# Reshaping a minibinder against OsmC

Our target is OsmC, an osmotically inducible protein from Sphingobacteriaceae. Its site is a helical surface where nonpolar side chains lie among three lysines and an arginine.

Here is the target: MDEIKITIGKEKYRTEVHINQHNLIADEPVEVGGTDLGPKPTSILLSALGTCKAMTMRMYADQKQWPLDAVEIILSSEVVKSTQQQTTYIRCTVKLFGDLDEVQKERIFKVGDKCPVQKILSNPVIIESNMLQ

And our starting 68-residue minibinder: GITAEEFLALSDEEKIEYIRQYYSDGDDEGVFQLFEDLFNTTNDWHTYQRFVIIFMDSFDKLKDELNQ

Predicted starting complex, target first:
């Protein structure tokens, strides 16, 4: 089980992210009052999806021993609102590099849709919060 | 039903044959339901990724056999 600790002090909005032995910095852009020392939270969320898809594609191609040289994924999101609900569309554009035919490309591309992070995001999520005194 | 871990322990041939039981010609819905049922038996990250990769590889092999 990963140990994840997030801390923010009085500085707006440099945020320390500790994941086991790994350290990251998150922040907000200057135009919204941050110091732009790292990516904003929503960009980190999309990055988690993109990296999961890319790693799944890499592992699958390695299992097949197919010559996948690289994967590039461009992600964006759009929020669409109505009076009853809010829907977030996440769009992934995938480019595959290597000596691959059309069937190989299609199979590698499709396996990315089965990555665990995409599964999490496409199902209901329950978030429970407690305040430690 | 079997677990994702039990599926992973099958031989390559046994995996293909297990998926075949859920395949209807021209209709993948049974196989996708099998995928979901087995996926929901996983309880750790390594099993998730191994299962996804191996299941999809096995399903590809089944489809390749049927197109021969």
């Amino acid at each position: 089980m990963d140990e994840i600790k997030i801390t923010i002090g009085k500085e707006k909005y440099r945020t320390e992210v500790h994941i086991n032995q790994h350290n990251l910095i998150a922040d907000e852009p200057v135009e919204v009052g941050g110091t732009d020392l790292g990516p904003k939270p929503t960009s980190i969320l999309l990055s988690a999806l993109g990296t999961c898809k890319a790693m799944t594609m890499r592992m699958y191609a390695d299992q097949k021993q197919w010559p996948l040289d690289a994967v590039e994924i461009i992600l964006s999101s759009e929020v669409v609102k109505s009076t009853q609900q809010q829907t977030t569309y996440i769009r992934c554009t995938v480019k595959l590099f290597g000596d691959l035919d059309e069937v190989q490309k299609e199979r590698i591309f499709k396996v990315g849709d089965k990555c665990p992070v995409q599964k999490i995001l496409s199902n209901p999520v329950i978030i429970e919060s407690n305040m430690l005194q | 039903g079997i677990t994702a871990e039990e599926f992973l322990a099958l031989s390559d041939e046994e995996k293909i044959e297990y998926i075949r039981q859920y395949y209807s010609d021209g209709d993948d819905e049974g196989v996708f339901q099998l995928f979901e049922d087995l996926f929901n038996t996983t309880n750790d990250w390594h099993t998730y990724q191994r299962f996804v990769i191996i299941f999809m590889d096995s399903f590809d092999k089944l489809k390749d056999e049927l197109n021969q």

Every structure and binding effect here is computed, not measured. The binder's fourth helix supplies most of the interface, helped by the third. Each step edits the best design so far, which we call the reference.

## Val52 to Glu

Val52 to Glu is predicted to impair binding. In the fourth helix, valine rests against target Lys114. Glutamate might seem a natural partner for lysine, but this variant cannot be placed reliably on the target, leaving no contacts to interpret.

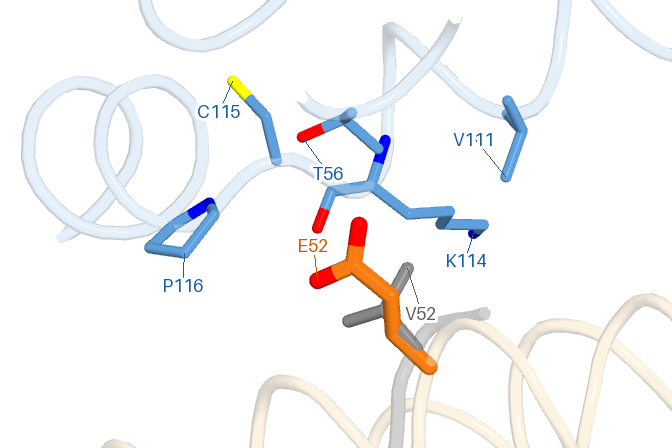
Val52 to Glu near target Val111 and Lys114, with the old side chain gray, the new orange and target residues blue. The close-ups each come from a single predicted structure, whose polar contacts are dashed; the text follows the consensus of the predictions, so the two can differ.

## Phe39 to Tyr, Tyr48 to Lys

This pair is expected to bind more tightly than the reference, so we keep both. Position 39, in the third helix, still meets target Lys119, while Lys48 only grazes target Pro116, where tyrosine packed. Those contacts don't explain the gain.

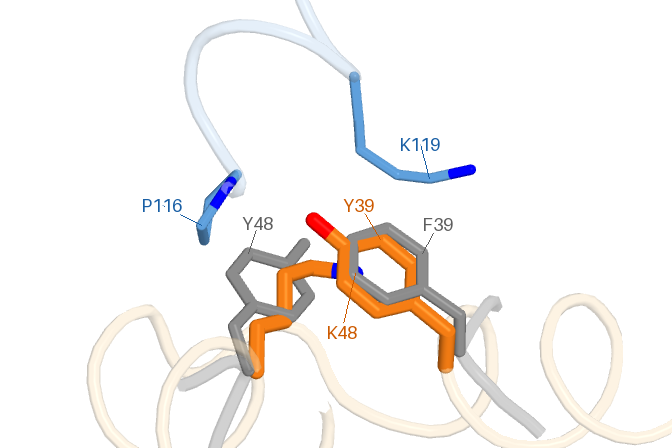
Phe39 to Tyr and Tyr48 to Lys, with target Pro116 and Lys119.

## Asp57 to Asn

With Asp57 to Asn installed, we expect an inferior binder. This fourth-helix aspartate hydrogen-bonds to target Gln63 and forms a salt bridge with target Lys64. Neutral asparagine hydrogen-bonds to the lysine but gives up the charge pairing and the glutamine contact, which may account for the cost.

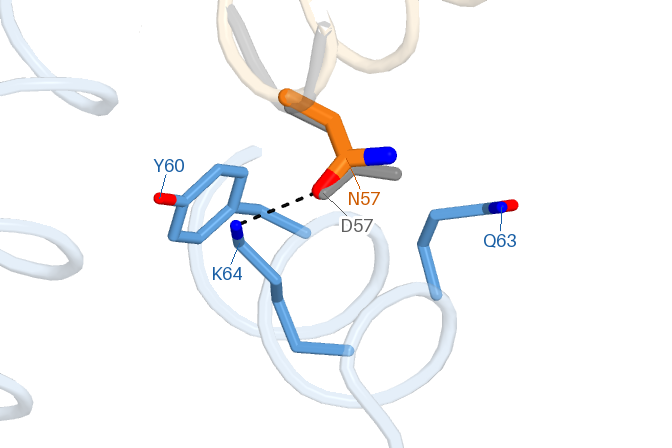
Asp57 to Asn beside target Gln63 and Lys64.

## Ile53 to Val

After Ile53 to Val, the modelled binder holds on more tightly, and becomes our reference. One carbon shorter, valine keeps target Met59, Tyr60 and Gln63 but leaves Thr56. Elsewhere, binder Asp64 loses its bridge to target Arg107. Perhaps the smaller side chain seats the helix more comfortably.

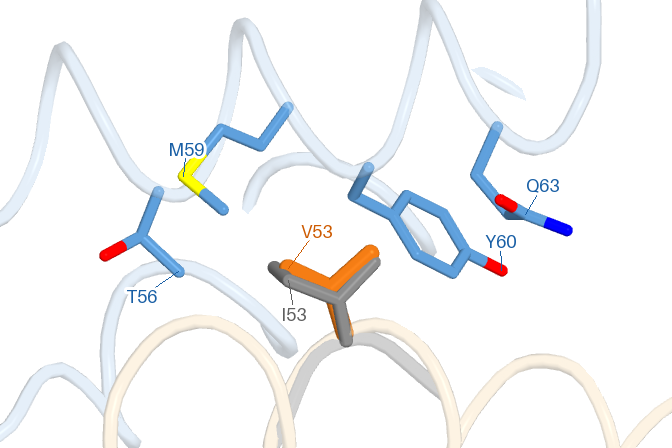
Ile53 to Val among target Thr56, Met59, Tyr60 and Gln63.

## Ile54 to Val, Asp57 to Leu

Predicted binding after these edits is sharply reduced. Val54 scarcely reaches target Gln63. Leu57 lies against target Tyr60, Gln63 and Lys64, but cannot supply aspartate's hydrogen bond or salt bridge. Either edit could be responsible.

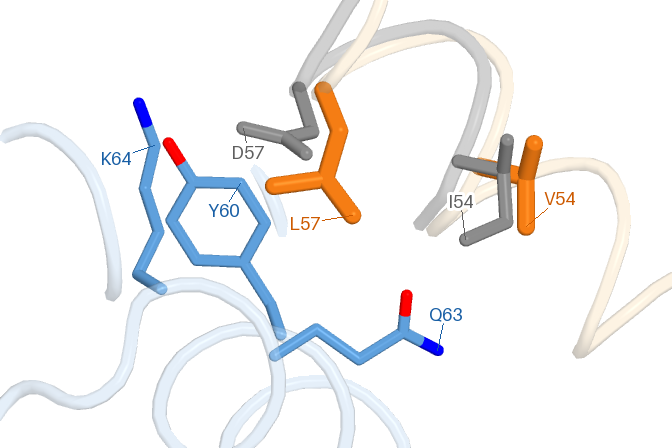
Ile54 to Val and Asp57 to Leu, near target Gln63 and Lys64.

## Phe35 to Ala, Lys48 to Arg, Gln49 to Ser

This trio brings a large predicted impairment. Ala35 loses a light touch on target Lys114, and Arg48 still just brushes target Pro116. Serine drops Gln49's hydrogen bonds to target Thr56 and the Cys52 backbone, so shorter reach is a plausible contributor.

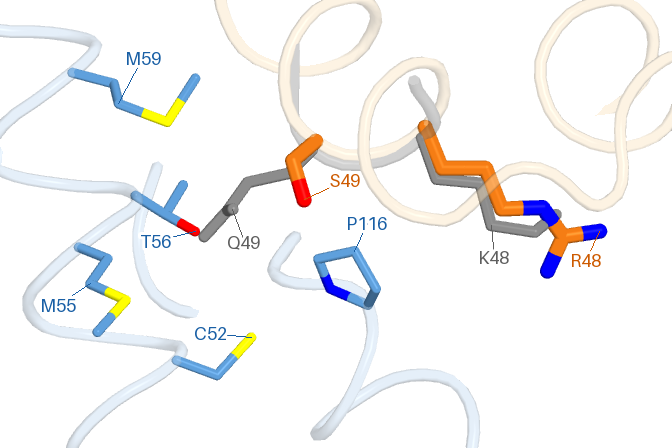
Gln49 to Ser and Lys48 to Arg, near target Cys52, Thr56 and Pro116.

## Phe32 to Glu, Glu36 to Asp, Trp45 to Tyr

We expect this variant to bind more tightly than the reference, and carry all three edits forward. Glu32 finds no lasting partner, and Asp36 preserves the bridge to target Lys119. The smaller ring at 45 keeps target Pro116 and trades Ile120 for Cys52. Binder Lys48 now settles against target Pro116, and Asp64 regains target Arg107. No single edit can take the credit.

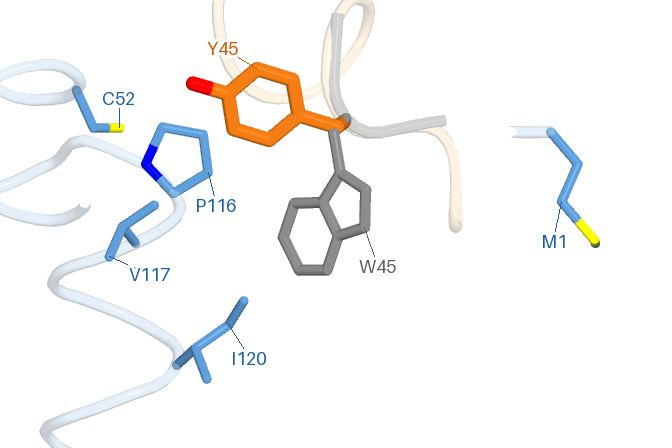
Trp45 to Tyr with target Cys52, Pro116 and Ile120.

## Asp36 to Gln, Asp57 to Gln

With both glutamines installed, the prediction is a far inferior binder. They hydrogen-bond to target Lys119 and Gln63 respectively, but the bridges to target Lys119 and Lys64 disappear. A new bridge from binder Glu32 to target Lys114 apparently cannot compensate.

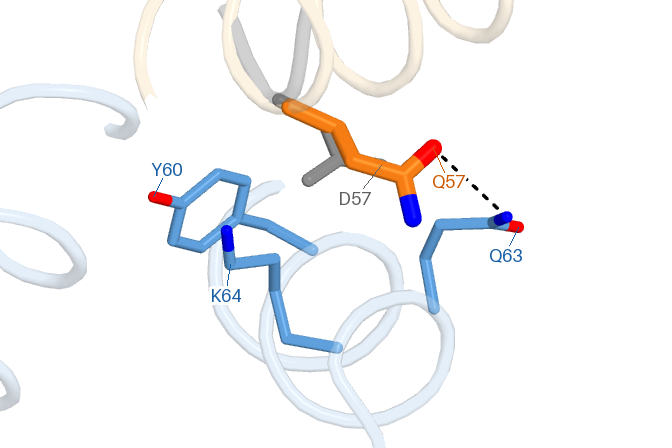
Asp57 to Gln facing target Gln63 and Lys64.

## Tyr39 to Phe, Val52 to Gln, Asp64 to Trp

After these edits, the modelled grip is much looser. Phe39 adds contact with target Pro116, and Gln52 hydrogen-bonds to the target backbone at Val111 and Lys114. Trp64, however, forfeits the bridge to target Arg107. That loss, or pulling glutamine's amide out of water, may outweigh the additions.

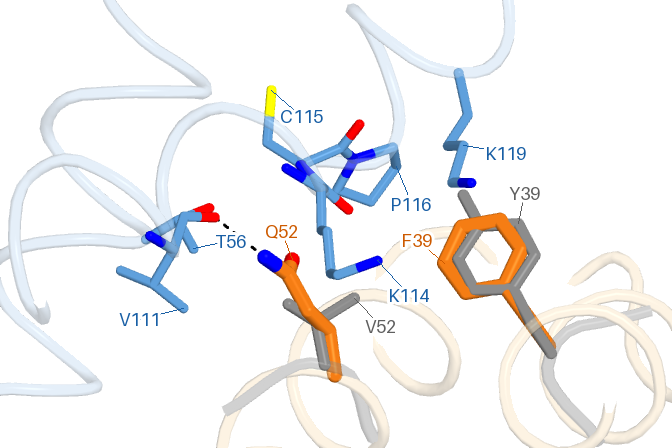
Val52 to Gln and Tyr39 to Phe, near target Val111, Lys114 and Pro116.

## Tyr45 to Arg, Gln49 to Gly, Val52 to Ile

Computed binding here is greatly reduced. Ile52 reaches target Pro116 as well as Lys114, but positions 45 and 49 both disengage, losing the ring packing and the hydrogen bond to target Thr56. Glycine may also destabilize the helix.

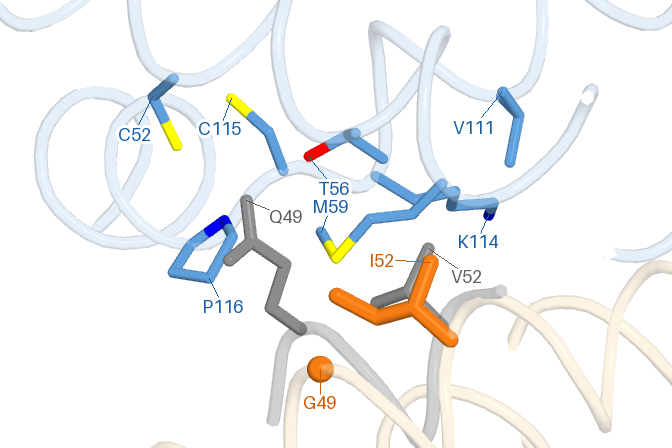
Val52 to Ile and Gln49 to Gly, near target Thr56, Lys114 and Pro116.

## Tyr39 to Ile, Val52 to Asp, Asp60 to Arg

These edits give a severe predicted impairment, with no dependable binding arrangement. In the reference, Asp60 hydrogen-bonds to target Tyr60 and bridges target Lys64 and Arg107. Arginine there could repel both positive partners, though the other edits may also hurt.

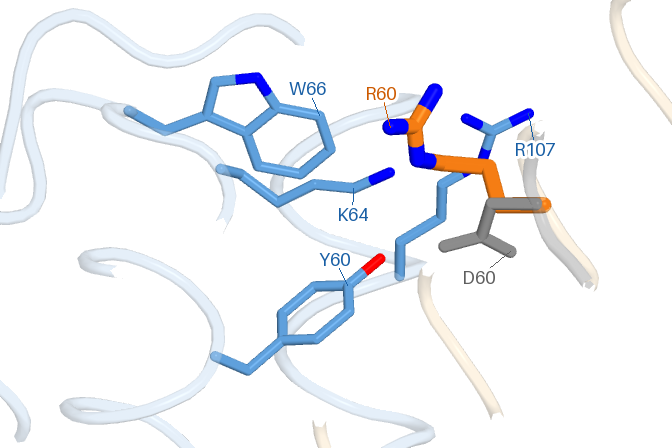
Asp60 to Arg, overlaid on the reference's pose, near target Tyr60, Lys64 and Arg107.

## Lys48 to Arg, Val52 to Trp

This pair is expected to bind far more loosely than the reference. Arg48 only skims target Pro116. Trp52 hydrogen-bonds to the backbone of target Val111, but binder Phe35 and Met56 both lose target Lys114, suggesting that the bulky ring displaces its neighbors.

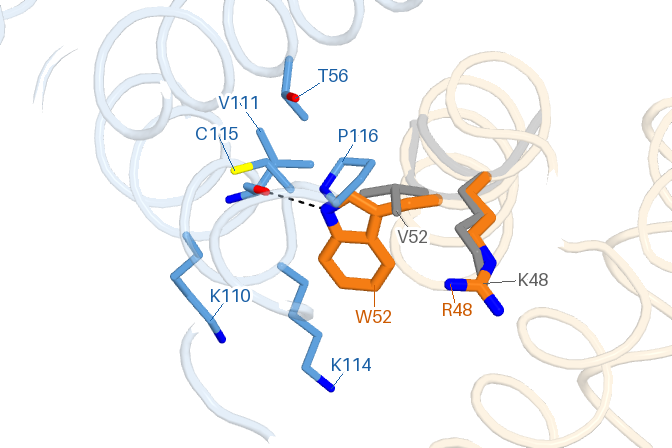
Val52 to Trp and Lys48 to Arg, near target Val111, Lys114 and Pro116.

## Phe35 to Met

With Phe35 to Met installed, we expect a roughly equivalent binder, and the reference stays. Both side chains lean on target Lys114, whose hydrocarbon stem seems to accept either a ring or a flexible nonpolar chain.

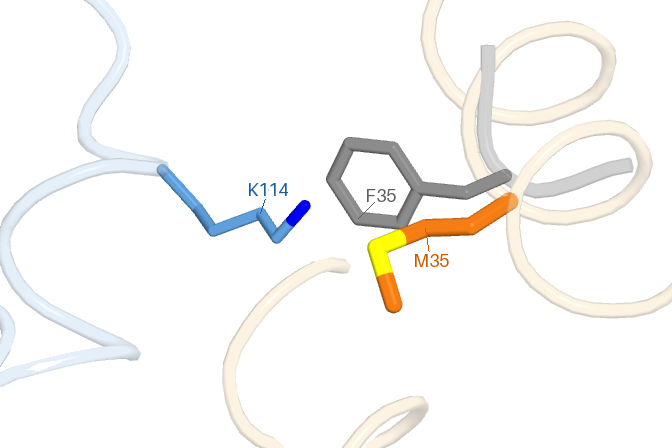
Phe35 to Met beside target Lys114.

## Tyr39 to Asp, Lys48 to Phe, Gln49 to Met

After these edits, the predicted hold is looser. Asp39 bridges target Lys119, which Phe48 also touches, but binder Asp36 loses its own bridge there. Met49 packs broadly yet lacks the hydrogen bond to target Thr56, and binder Asp64 releases target Arg107. Extra packing may not repay those polar losses.

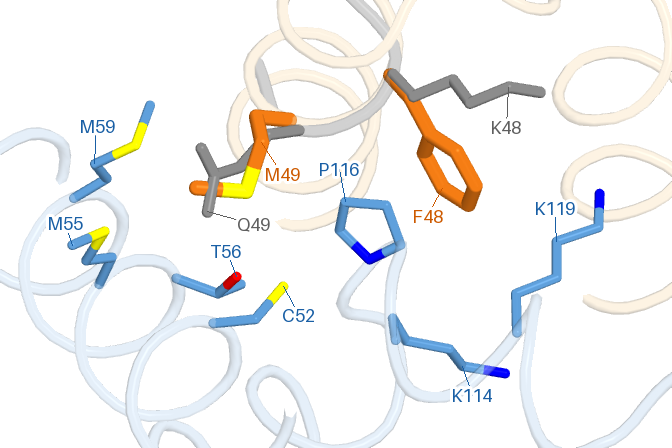
Gln49 to Met and Lys48 to Phe, near target Thr56, Pro116 and Lys119.

## Ala9 to Gly

Predicted binding after Ala9 to Gly is essentially unchanged, so alanine stays. This position lies in the first helix, where neither residue steadily touches the target.

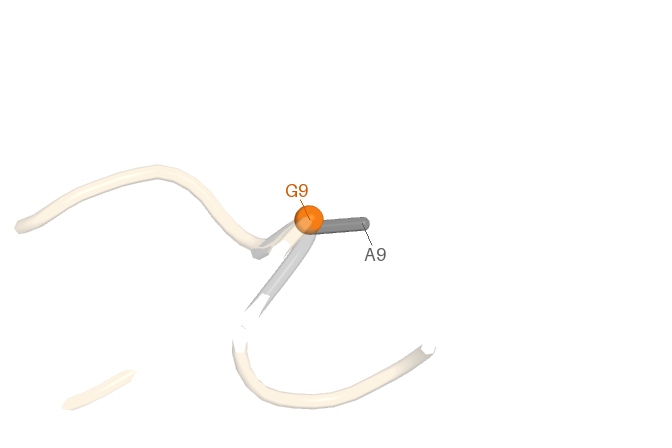
Ala9 to Gly, with no target residue close enough to draw.

## Asp36 to Asn, Tyr39 to Phe

This pair is a predicted wash, and we keep neither. Asn36 replaces the bridge to target Lys119 with a hydrogen bond, while Phe39 adds target Pro116. The effects may be small, or may cancel.

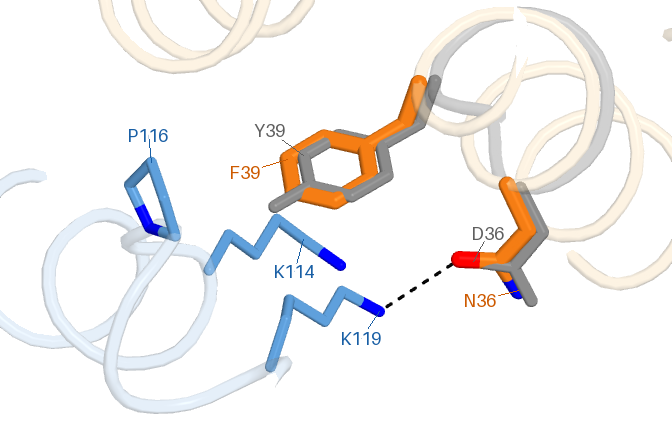
Asp36 to Asn and Tyr39 to Phe, near target Pro116 and Lys119.

## Tyr39 to Asp, Asp57 to Val, Asp64 to Gln

This variant is computed to be on par with the reference, which stays. Asp39 takes over the bridge to target Lys119, and Val57 and Gln64 give up those to target Lys64 and Arg107. New hydrogen bonds, from binder Asn40 to target Lys119 and from the binder's Met56 backbone to target Arg107, may compensate. So Asp57 appears replaceable in some settings.

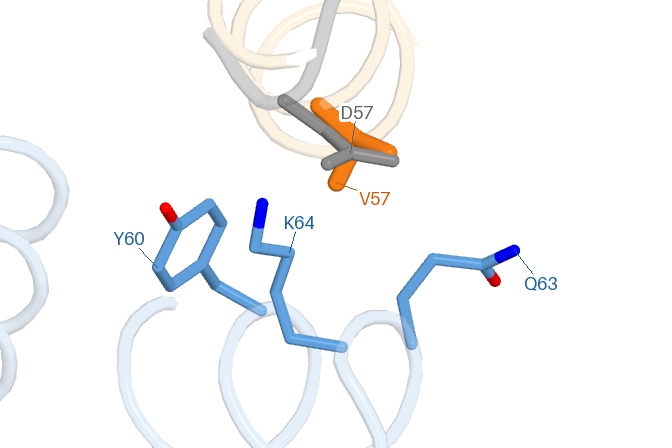
Asp57 to Val near target Tyr60, Gln63 and Lys64.

## Asp28 to Glu, Arg50 to Lys, Ser58 to Ala

Modelled binding after these edits is about the same, and none is kept. Positions 28 and 58 have no lasting target partners, and Lys50 loses only a glancing contact with target Met59.

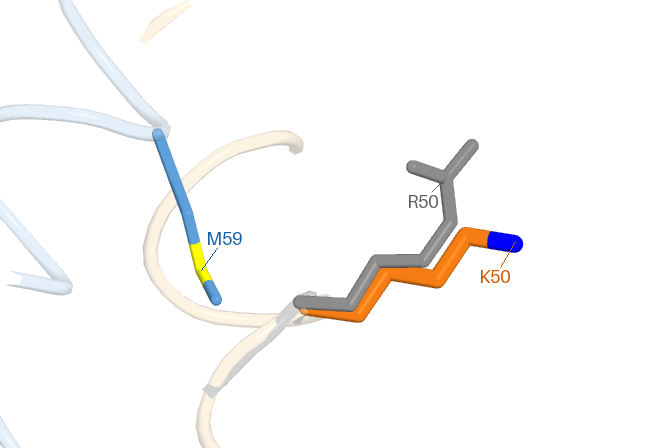
Arg50 to Lys near target Met59.

## What the predictions favor

The best design combines Phe32 to Glu, Glu36 to Asp, Phe39 to Tyr, Trp45 to Tyr, Tyr48 to Lys and Ile53 to Val. It has a confidently modelled interface and is predicted to bind far better than the start.

Its sequence: GITAEEFLALSDEEKIEYIRQYYSDGDDEGVEQLFDDLYNTTNDYHTKQRFVVIFMDSFDKLKDELNQ

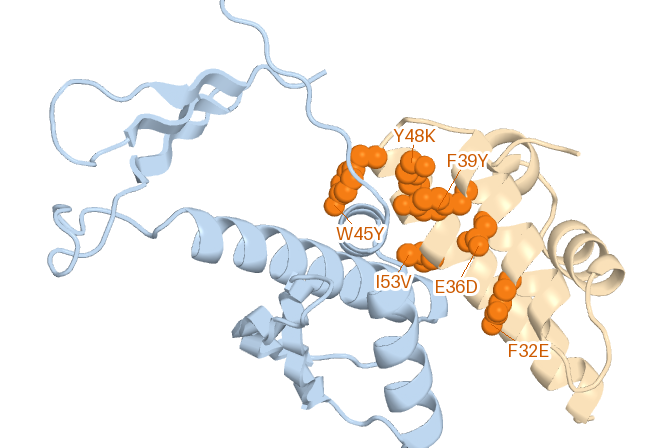
The final complex, target pale blue and binder pale orange, with side chains that differ from the start as orange spheres.

At the center, the predictions favor compact nonpolar side chains: binder Val52 against target Lys114, and Val53 against target Met59, Tyr60 and Gln63. Around them, binder Met56 and a phenylalanine or methionine at 35 cover target Lys114. Rings at 39 and 45 meet target Lys119 and Pro116, and Gln49 hydrogen-bonds to target Thr56.

They also favor acids facing the target's positive charges: binder Asp36 for Lys119, and Asp57, Asp60 and Asp64 for Lys64 and Arg107, although some of these bridges can be traded.

They disfavor glutamate at 52 and asparagine at 57. Judging only from combined edits, they also warn against other polar or larger residues at 52, tiny ones at 49, and arginine at 45 or 60.